Researcher: The target is the thiol reductase thioredoxin from Spirochaetaceae: MISLKNLEEAERLISENPMALLYLSRPDCGVCTAIRPKVEGLLKEYPRIRAGYVDLDQIPEAAGRFSVYTIPAILVYAEGKETVREARYISLDDLETRIARPYRFLFS

The starting minibinder is: NLSDADDEEILARVQKAMKELGEPPAAVRYLRAFIIIASSKVDPAADLPLEERLQMIDQLGEEYREDMRKKGVSDKMLDKIVEIIKDQLRKNN

In silico complex, binder last:
Amino acid sequence: MISLKNLEEAERLISENPMALLYLSRPDCGVCTAIRPKVEGLLKEYPRIRAGYVDLDQIPEAAGRFSVYTIPAILVYAEGKETVREARYISLDDLETRIARPYRFLFS
Amino acid sequence: NLSDADDEEILARVQKAMKELGEPPAAVRYLRAFIIIASSKVDPAADLPLEERLQMIDQLGEEYREDMRKKGVSDKMLDKIVEIIKDQLRKNN
């Protein structure tokens, strides 16, 4: 998972990849810290998804741009369009269910 | 509702229509993305009446029309994929 430096890098990740994932968090969020390695583990099974980490302390304008007001949040994009939005109580099983179908469709 | 099998059947019909309409083969990637987005909209709305779900697909087509034109997708092809998806929804209900 790549640590994004600014909003422009997040927009390029979304626009330049067939499938992209944003993980929105803050360093002082204990739940975010606990969930992050589980999300990274899941992404090993989906290597064609380009994933970026958004630190909302470093990139505060991302909250408004992506309409994220609860963390942790996961946004998934297909061809630049948002297809998955999960926040607060993220189920890794539900997340995988929602990404597996478009992943197979795009990359098979 | 649309399933994985429906996605593949829709894509096969789209590719046939692309050949018939003379659409460039490179456009298939954008039409494939449209199928994903349409499925993502109608699956959570499965409790709505069929007519409302069909209207969601019509609205999605109009929302994406200008973007598709910029990507080289003709209006005829966009209209066709909208009808293919709607036909699949009708068959499932």
């Amino acid at each position: 998972m790549i640590s994004l430096k600014n909003l422009e890098e997040a927009e390029r990740l979304i626009s330049e990849n067939p499938m992209a994932l944003l993980y929105l968090s803050r360093p002082d969020c204990g739940v975010c810290t606990a969930i992050r390695p589980k999300v990274e583990g899941l992404l090993k099974e989906y290597p064609r998804i380009r994933a970026g980490y958004v630190d909302l302390d470093q990139i505060p304008e991302a909250a408004g741009r992506f309409s994220v007001y609860t963390i942790p949040a996961i946004l998934v994009y297909a061809e630049g369009k948002e297809t998955v939005r999960e926040a607060r109580y993220i189920s890794l099983d539900d997340l995988e269910t929602r990404i597996a179908r478009p992943y197979r469709f795009l990359f098979s | 509702n649309l399933s994985d099998a429906d996605d593949e059947e829709i894509l096969a019909r789209v590719q046939k229509a692309m050949k018939e309409l003379g659409e460039p083969p490179a456009a298939v990637r954008y039409l494939r993305a449209f199928i994903i987005i349409a499925s993502s909209k109608v699956d959570p709305a499965a409790d709505l009446p069929l007519e409302e779900r069909l209207q969601m697909i019509d609205q999605l087509g109009e929302e994406y029309r200008e973007d598709m034109r910029k990507k080289g997708v003709s209006d005829k092809m966009l209209d066709k994929i909208v009808e293919i998806i709607k036909d699949q929804l009708r068959k499932n209900n």

Modeller: All structures and effects on binding here are computed predictions, not measurements.

Researcher: What do I35L and Y64F do to the binder?

Modeller: Its Ile35, in helix 2, rests against target Phe105, and its Tyr64, in helix 3, against target Lys81. The pair gives a predicted loss. No reliable pose emerges, so the cause is unclear.

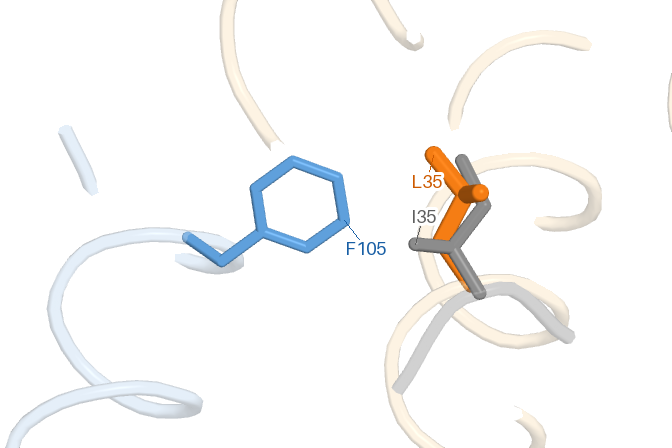
I35L beside target Phe105, with the old side chain gray, the new one orange and the target blue. Here and below, any dashes link polar atoms that lie close in one sampled model; some don't hold up in repeat predictions, and the text doesn't count them.

Researcher: What about R32Y with I37A?

Modeller: In binder helix 2, Arg32 touches target Phe105 and Leu106, while Ile37 touches target Lys81. This mutant scores far below the parent sequence. Its placement is uncertain, but both mutations could disturb packing.

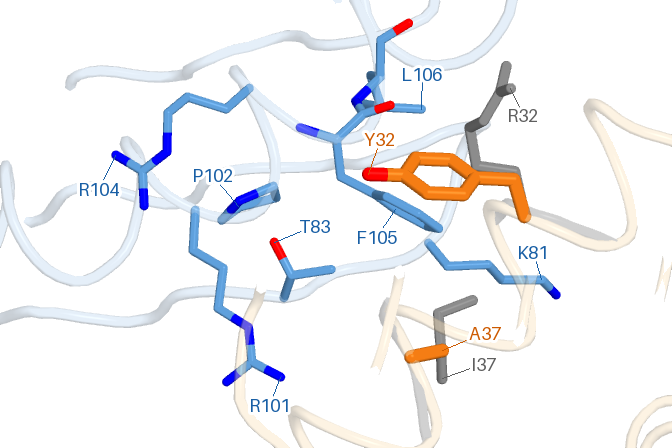
R32Y and I37A overlaid on the earlier pose, near target Lys81, Phe105 and Leu106.

Researcher: And A33V alone?

Modeller: Binder Ala33, in helix 2, sits against target Glu79. The modelled interaction gets weaker. There is no dependable pose, though branched valine may need more room than this spot allows.

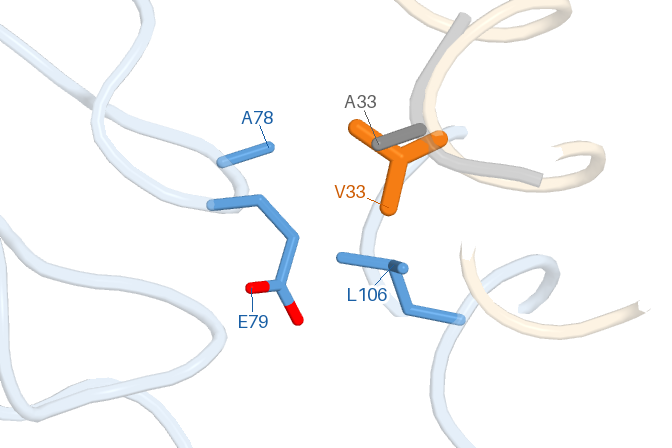
A33V near target Ala78, Glu79 and Leu106.

Researcher: How about D4E and L11M in helix 1?

Modeller: Binder Asp4 forms salt bridges with target Arg101 and Arg104, and binder Leu11 contacts target Phe105. This is a predicted gain, and both mutations enter the parent sequence. Glu4 still touches Arg101 but bridges only to Arg104, while Met11 stays on Phe105. Longer, flexible side chains may fit more comfortably.

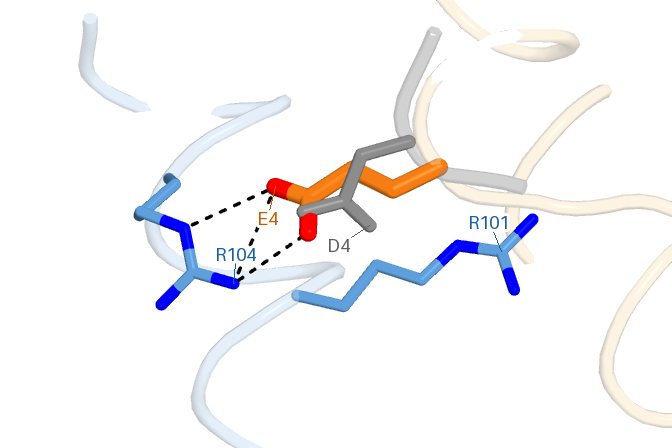
D4E with target Arg101 and Arg104.

Researcher: What if M11L restores leucine, alongside K76E?

Modeller: Binder Met11 touches target Phe105; Lys76, in binder helix 4, has no stable contact. The prediction is essentially unchanged, so the parent sequence stays. Leu11 also reaches Phe105, and binder Asp67 gains a salt bridge to target Lys81. Leucine's apparent adequacy hints that D4E mattered more earlier.

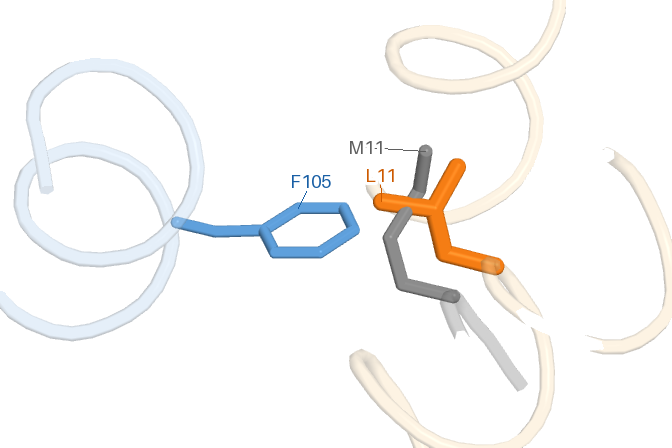
M11L beside target Phe105.

Researcher: What does D7S do?

Modeller: Binder Asp7, in helix 1, pairs with target Arg101 and touches target Phe105. The mutant is predicted to bind more weakly. Serine keeps the Phe105 contact but loses the salt bridge, suggesting that the negative charge matters.

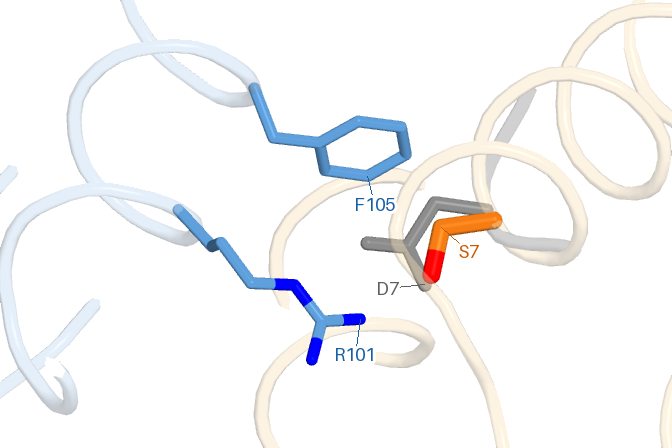
D7S with target Arg101 and Phe105.

Researcher: And E4L with D67E?

Modeller: Binder Glu4 touches target Arg101 and pairs with Arg104; Asp67, in binder helix 3, grazes target Lys81. The mutant scores about level with the parent sequence and is not kept. Leu4 lies against target Arg104 and Phe105, Glu67 bridges to Lys81, and binder Arg32 pairs with target Glu79. These contacts may offset the lost bridge.

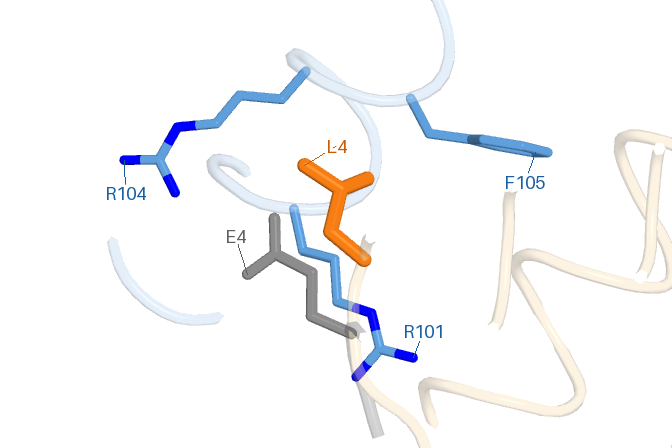
E4L near target Arg101, Arg104 and Phe105.

Researcher: How do L2F and R32E fare?

Modeller: Leu2, in the binder's opening loop, hydrogen-bonds through its backbone to target Arg101. Binder Arg32 contacts target Phe105 and Leu106 and hydrogen-bonds to the Phe105 backbone. The predicted loss is large, leaving no trustworthy pose. Glutamate cannot donate arginine's hydrogen bond, a possible cause, though L2F may contribute.

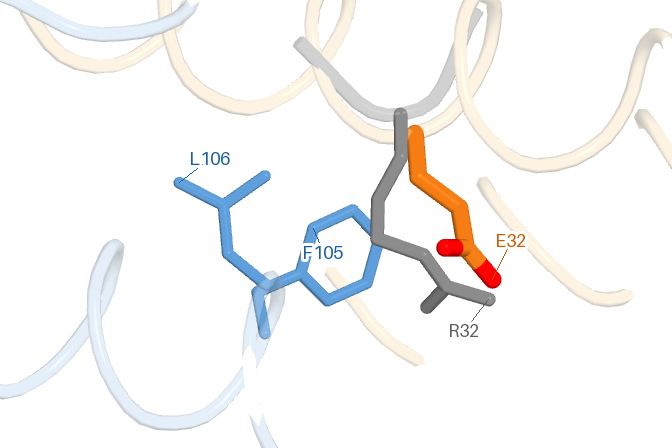
R32E beside target Phe105 and Leu106.

Researcher: What about E8Y?

Modeller: Binder Glu8, in helix 1, makes no lasting target contact in the parent sequence. The modelled interaction gets stronger, and E8Y is carried forward. Tyr8 settles against target Phe105, and binder Ile36 picks up target Ala78. An aromatic ring probably suits that hydrophobic phenylalanine better than a carboxylate does.

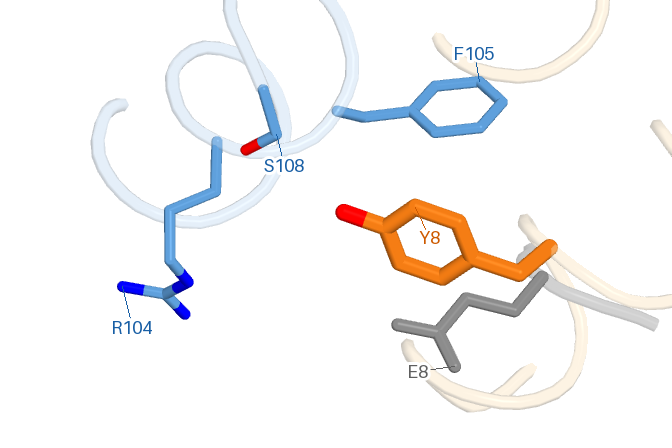
E8Y near target Arg104, Phe105 and Ser108.

Researcher: And Y30F with D43N, in helix 2?

Modeller: Binder Tyr30 only brushes target Glu79, while binder Asp43 forms a salt bridge with target Arg101. The mutant scores above the parent sequence and replaces it. Phe30 now rests on Glu79, whereas Asn43 hardly reaches Arg101. Closer ring packing may outweigh the lost bridge, but neither mutation is tested alone.

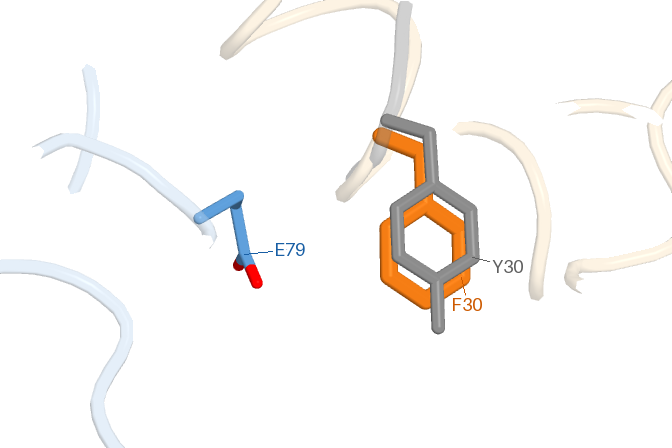
Y30F beside target Glu79.

Researcher: What happens with L2V and S3Q?

Modeller: Binder loop residues Leu2 and Ser3 both hydrogen-bond to target Arg101 through their backbones. The result is a predicted loss. Both bonds persist, so the contacts do not explain it.

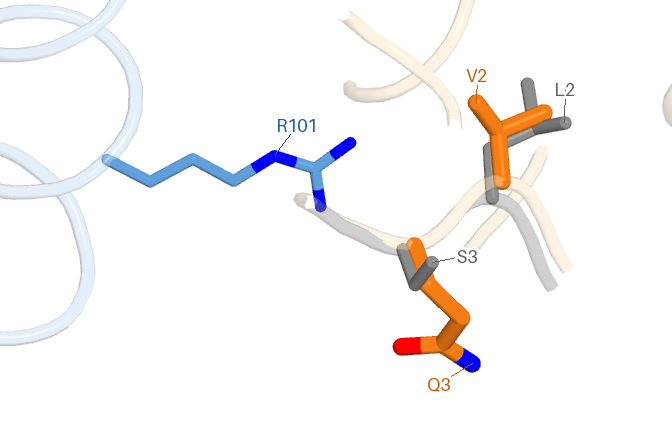
L2V and S3Q with target Arg101.

Researcher: How about D7V and Y64W?

Modeller: Binder Asp7 pairs with target Arg101 and touches Phe105; binder Tyr64 leans on target Lys81. The mutant is predicted to bind much more weakly. Val7 and Trp64 keep the packing, but the salt bridge disappears, and binder Arg32 and Ile36 lose target Leu106. The missing charge probably hurts, as with D7S, and bulky tryptophan may add to the cost.

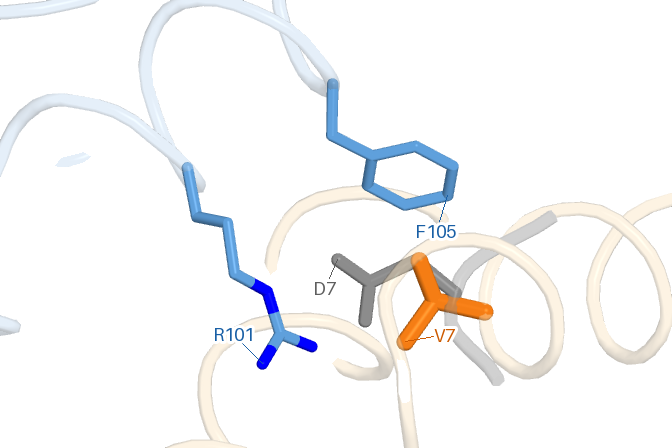
D7V with target Arg101 and Phe105.

Researcher: And R29W with D67E?

Modeller: Binder Arg29, in helix 2, forms a salt bridge with target Glu79; binder Asp67 has no consistent contact. The modelled interaction gets much weaker. Yet Trp29 touches target Pro18, Glu79, Leu106 and Phe107 and hydrogen-bonds to Glu79, while Glu67 pairs with target Lys81. D67E appeared in a neutral mutant, which casts suspicion on tryptophan, but the contacts offer no clear reason.

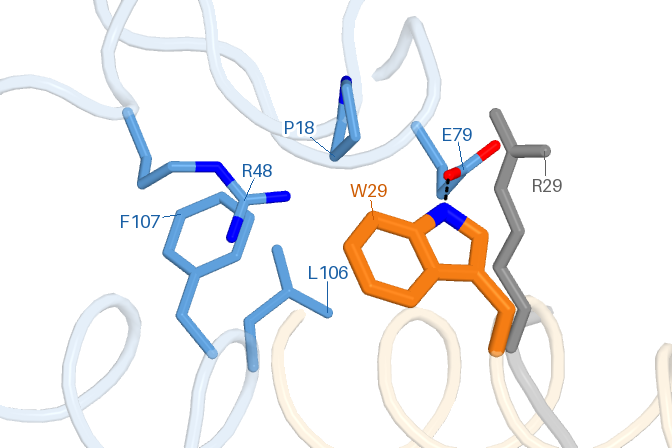
R29W among target Pro18, Arg48, Glu79, Leu106 and Phe107.

Researcher: What do S3N and S39A do?

Modeller: Binder Ser3 makes its backbone bond to target Arg101, which Ser39, in binder helix 2, only skims. There is no clear predicted change, and neither mutation is kept. Both contacts look as before, and binder Ala33 gains target Ala78. Neither serine hydroxyl seems essential.

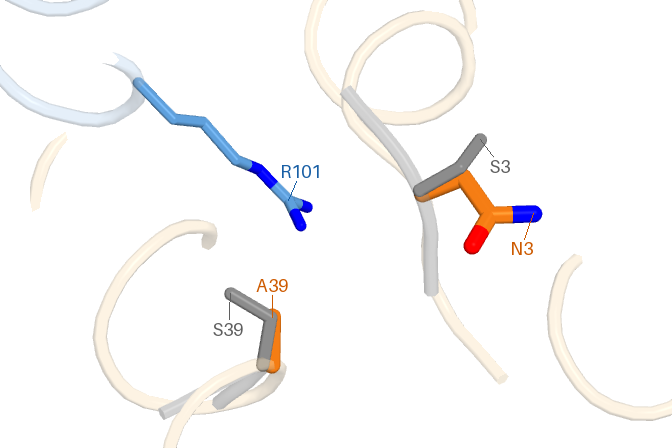
S3N and S39A near target Arg101.

Researcher: What about S3Q with E4R?

Modeller: Binder Ser3 and Glu4 both contact target Arg101, and Glu4 pairs with target Arg104. The mutant scores far below the parent sequence. Its pose is unresolved, but an arginine facing two arginines plausibly causes repulsion. S3Q, also present in an earlier loss, may share responsibility.

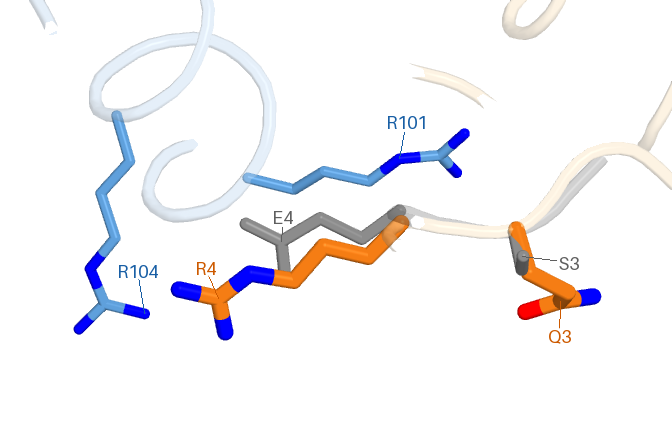
E4R and S3Q with target Arg101 and Arg104.

Researcher: And E4A with Y8F?

Modeller: Binder Glu4 engages those same target arginines, and binder Tyr8 lies on target Phe105. A large predicted loss follows. Ala4 still touches Arg101 but loses Arg104, Phe8 stays on Phe105, and binder Ser40 loses target Thr83. Alanine may be too short, since even leucine reaches Arg104, although the missing tyrosine hydroxyl could also matter.

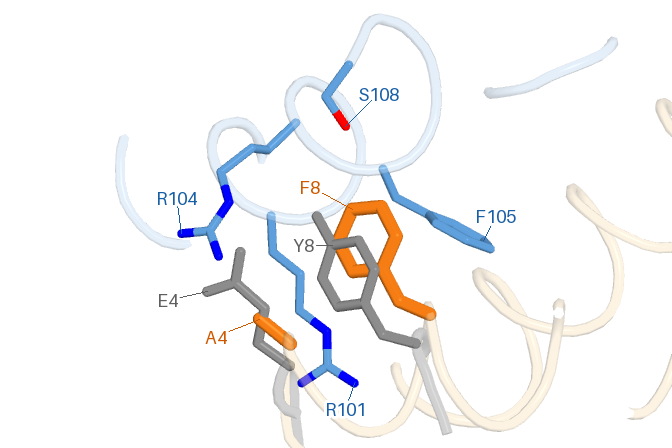
Y8F and E4A near target Arg101, Arg104, Phe105 and Ser108.

Researcher: How do A27S and Q88K fare?

Modeller: Neither Ala27, in a binder loop, nor Gln88, in binder helix 4, holds a target contact. The mutant is predicted to bind more tightly and becomes the parent sequence. The new residues make no steady contact either. Binder Arg29 gains target Leu106 and Phe107, but loses its salt bridge to target Glu79 and nears the target's positively charged Arg48. The effect may be indirect; these mixed changes do not settle why.

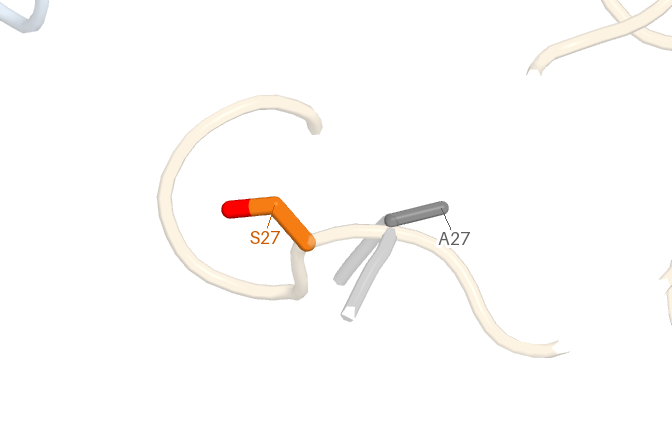
A27S, with no target residue close enough to draw.

Researcher: Which design is best overall?

Modeller: The one carrying D4E, E8Y, L11M, A27S, Y30F, D43N and Q88K. It scores far above the start, with a confidently predicted interface. Its sequence is: NLSEADDYEIMARVQKAMKELGEPPASVRFLRAFIIIASSKVNPAADLPLEERLQMIDQLGEEYREDMRKKGVSDKMLDKIVEIIKDKLRKNN

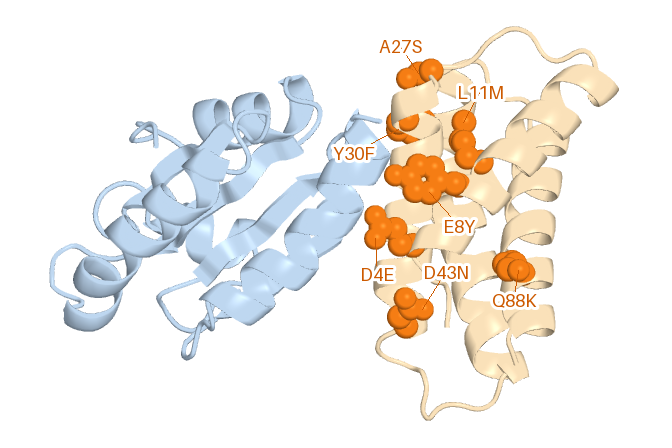
The final complex, with the target pale blue, the binder pale orange and the mutated side chains as orange spheres.

Researcher: What does this target want from a binder?

Modeller: The predictions favor surrounding target Phe105 with aromatic and hydrophobic side chains: binder Tyr8, Ile35, Ile36, and methionine or leucine at 11. Binder Arg32 adds packing there and hydrogen bonds to target Ser108. Target Arg101 is served by the opening loop's backbone and an acid at binder position 7. Target Arg104 seems to want a side chain at binder position 4 long enough to reach it, such as glutamate. Near target Glu79, the favored binder has Arg29, Phe30 and a small Ala33, while its Ile37, Tyr64 and Asp67 meet target Lys81.

The clearest things to avoid are removing the charge at 7 and putting valine at 33. Paired mutations also argue, less directly, against arginine or alanine at 4, tryptophan at 29 or 64, and replacing Arg32. Extra contacts alone do not ensure a predicted gain.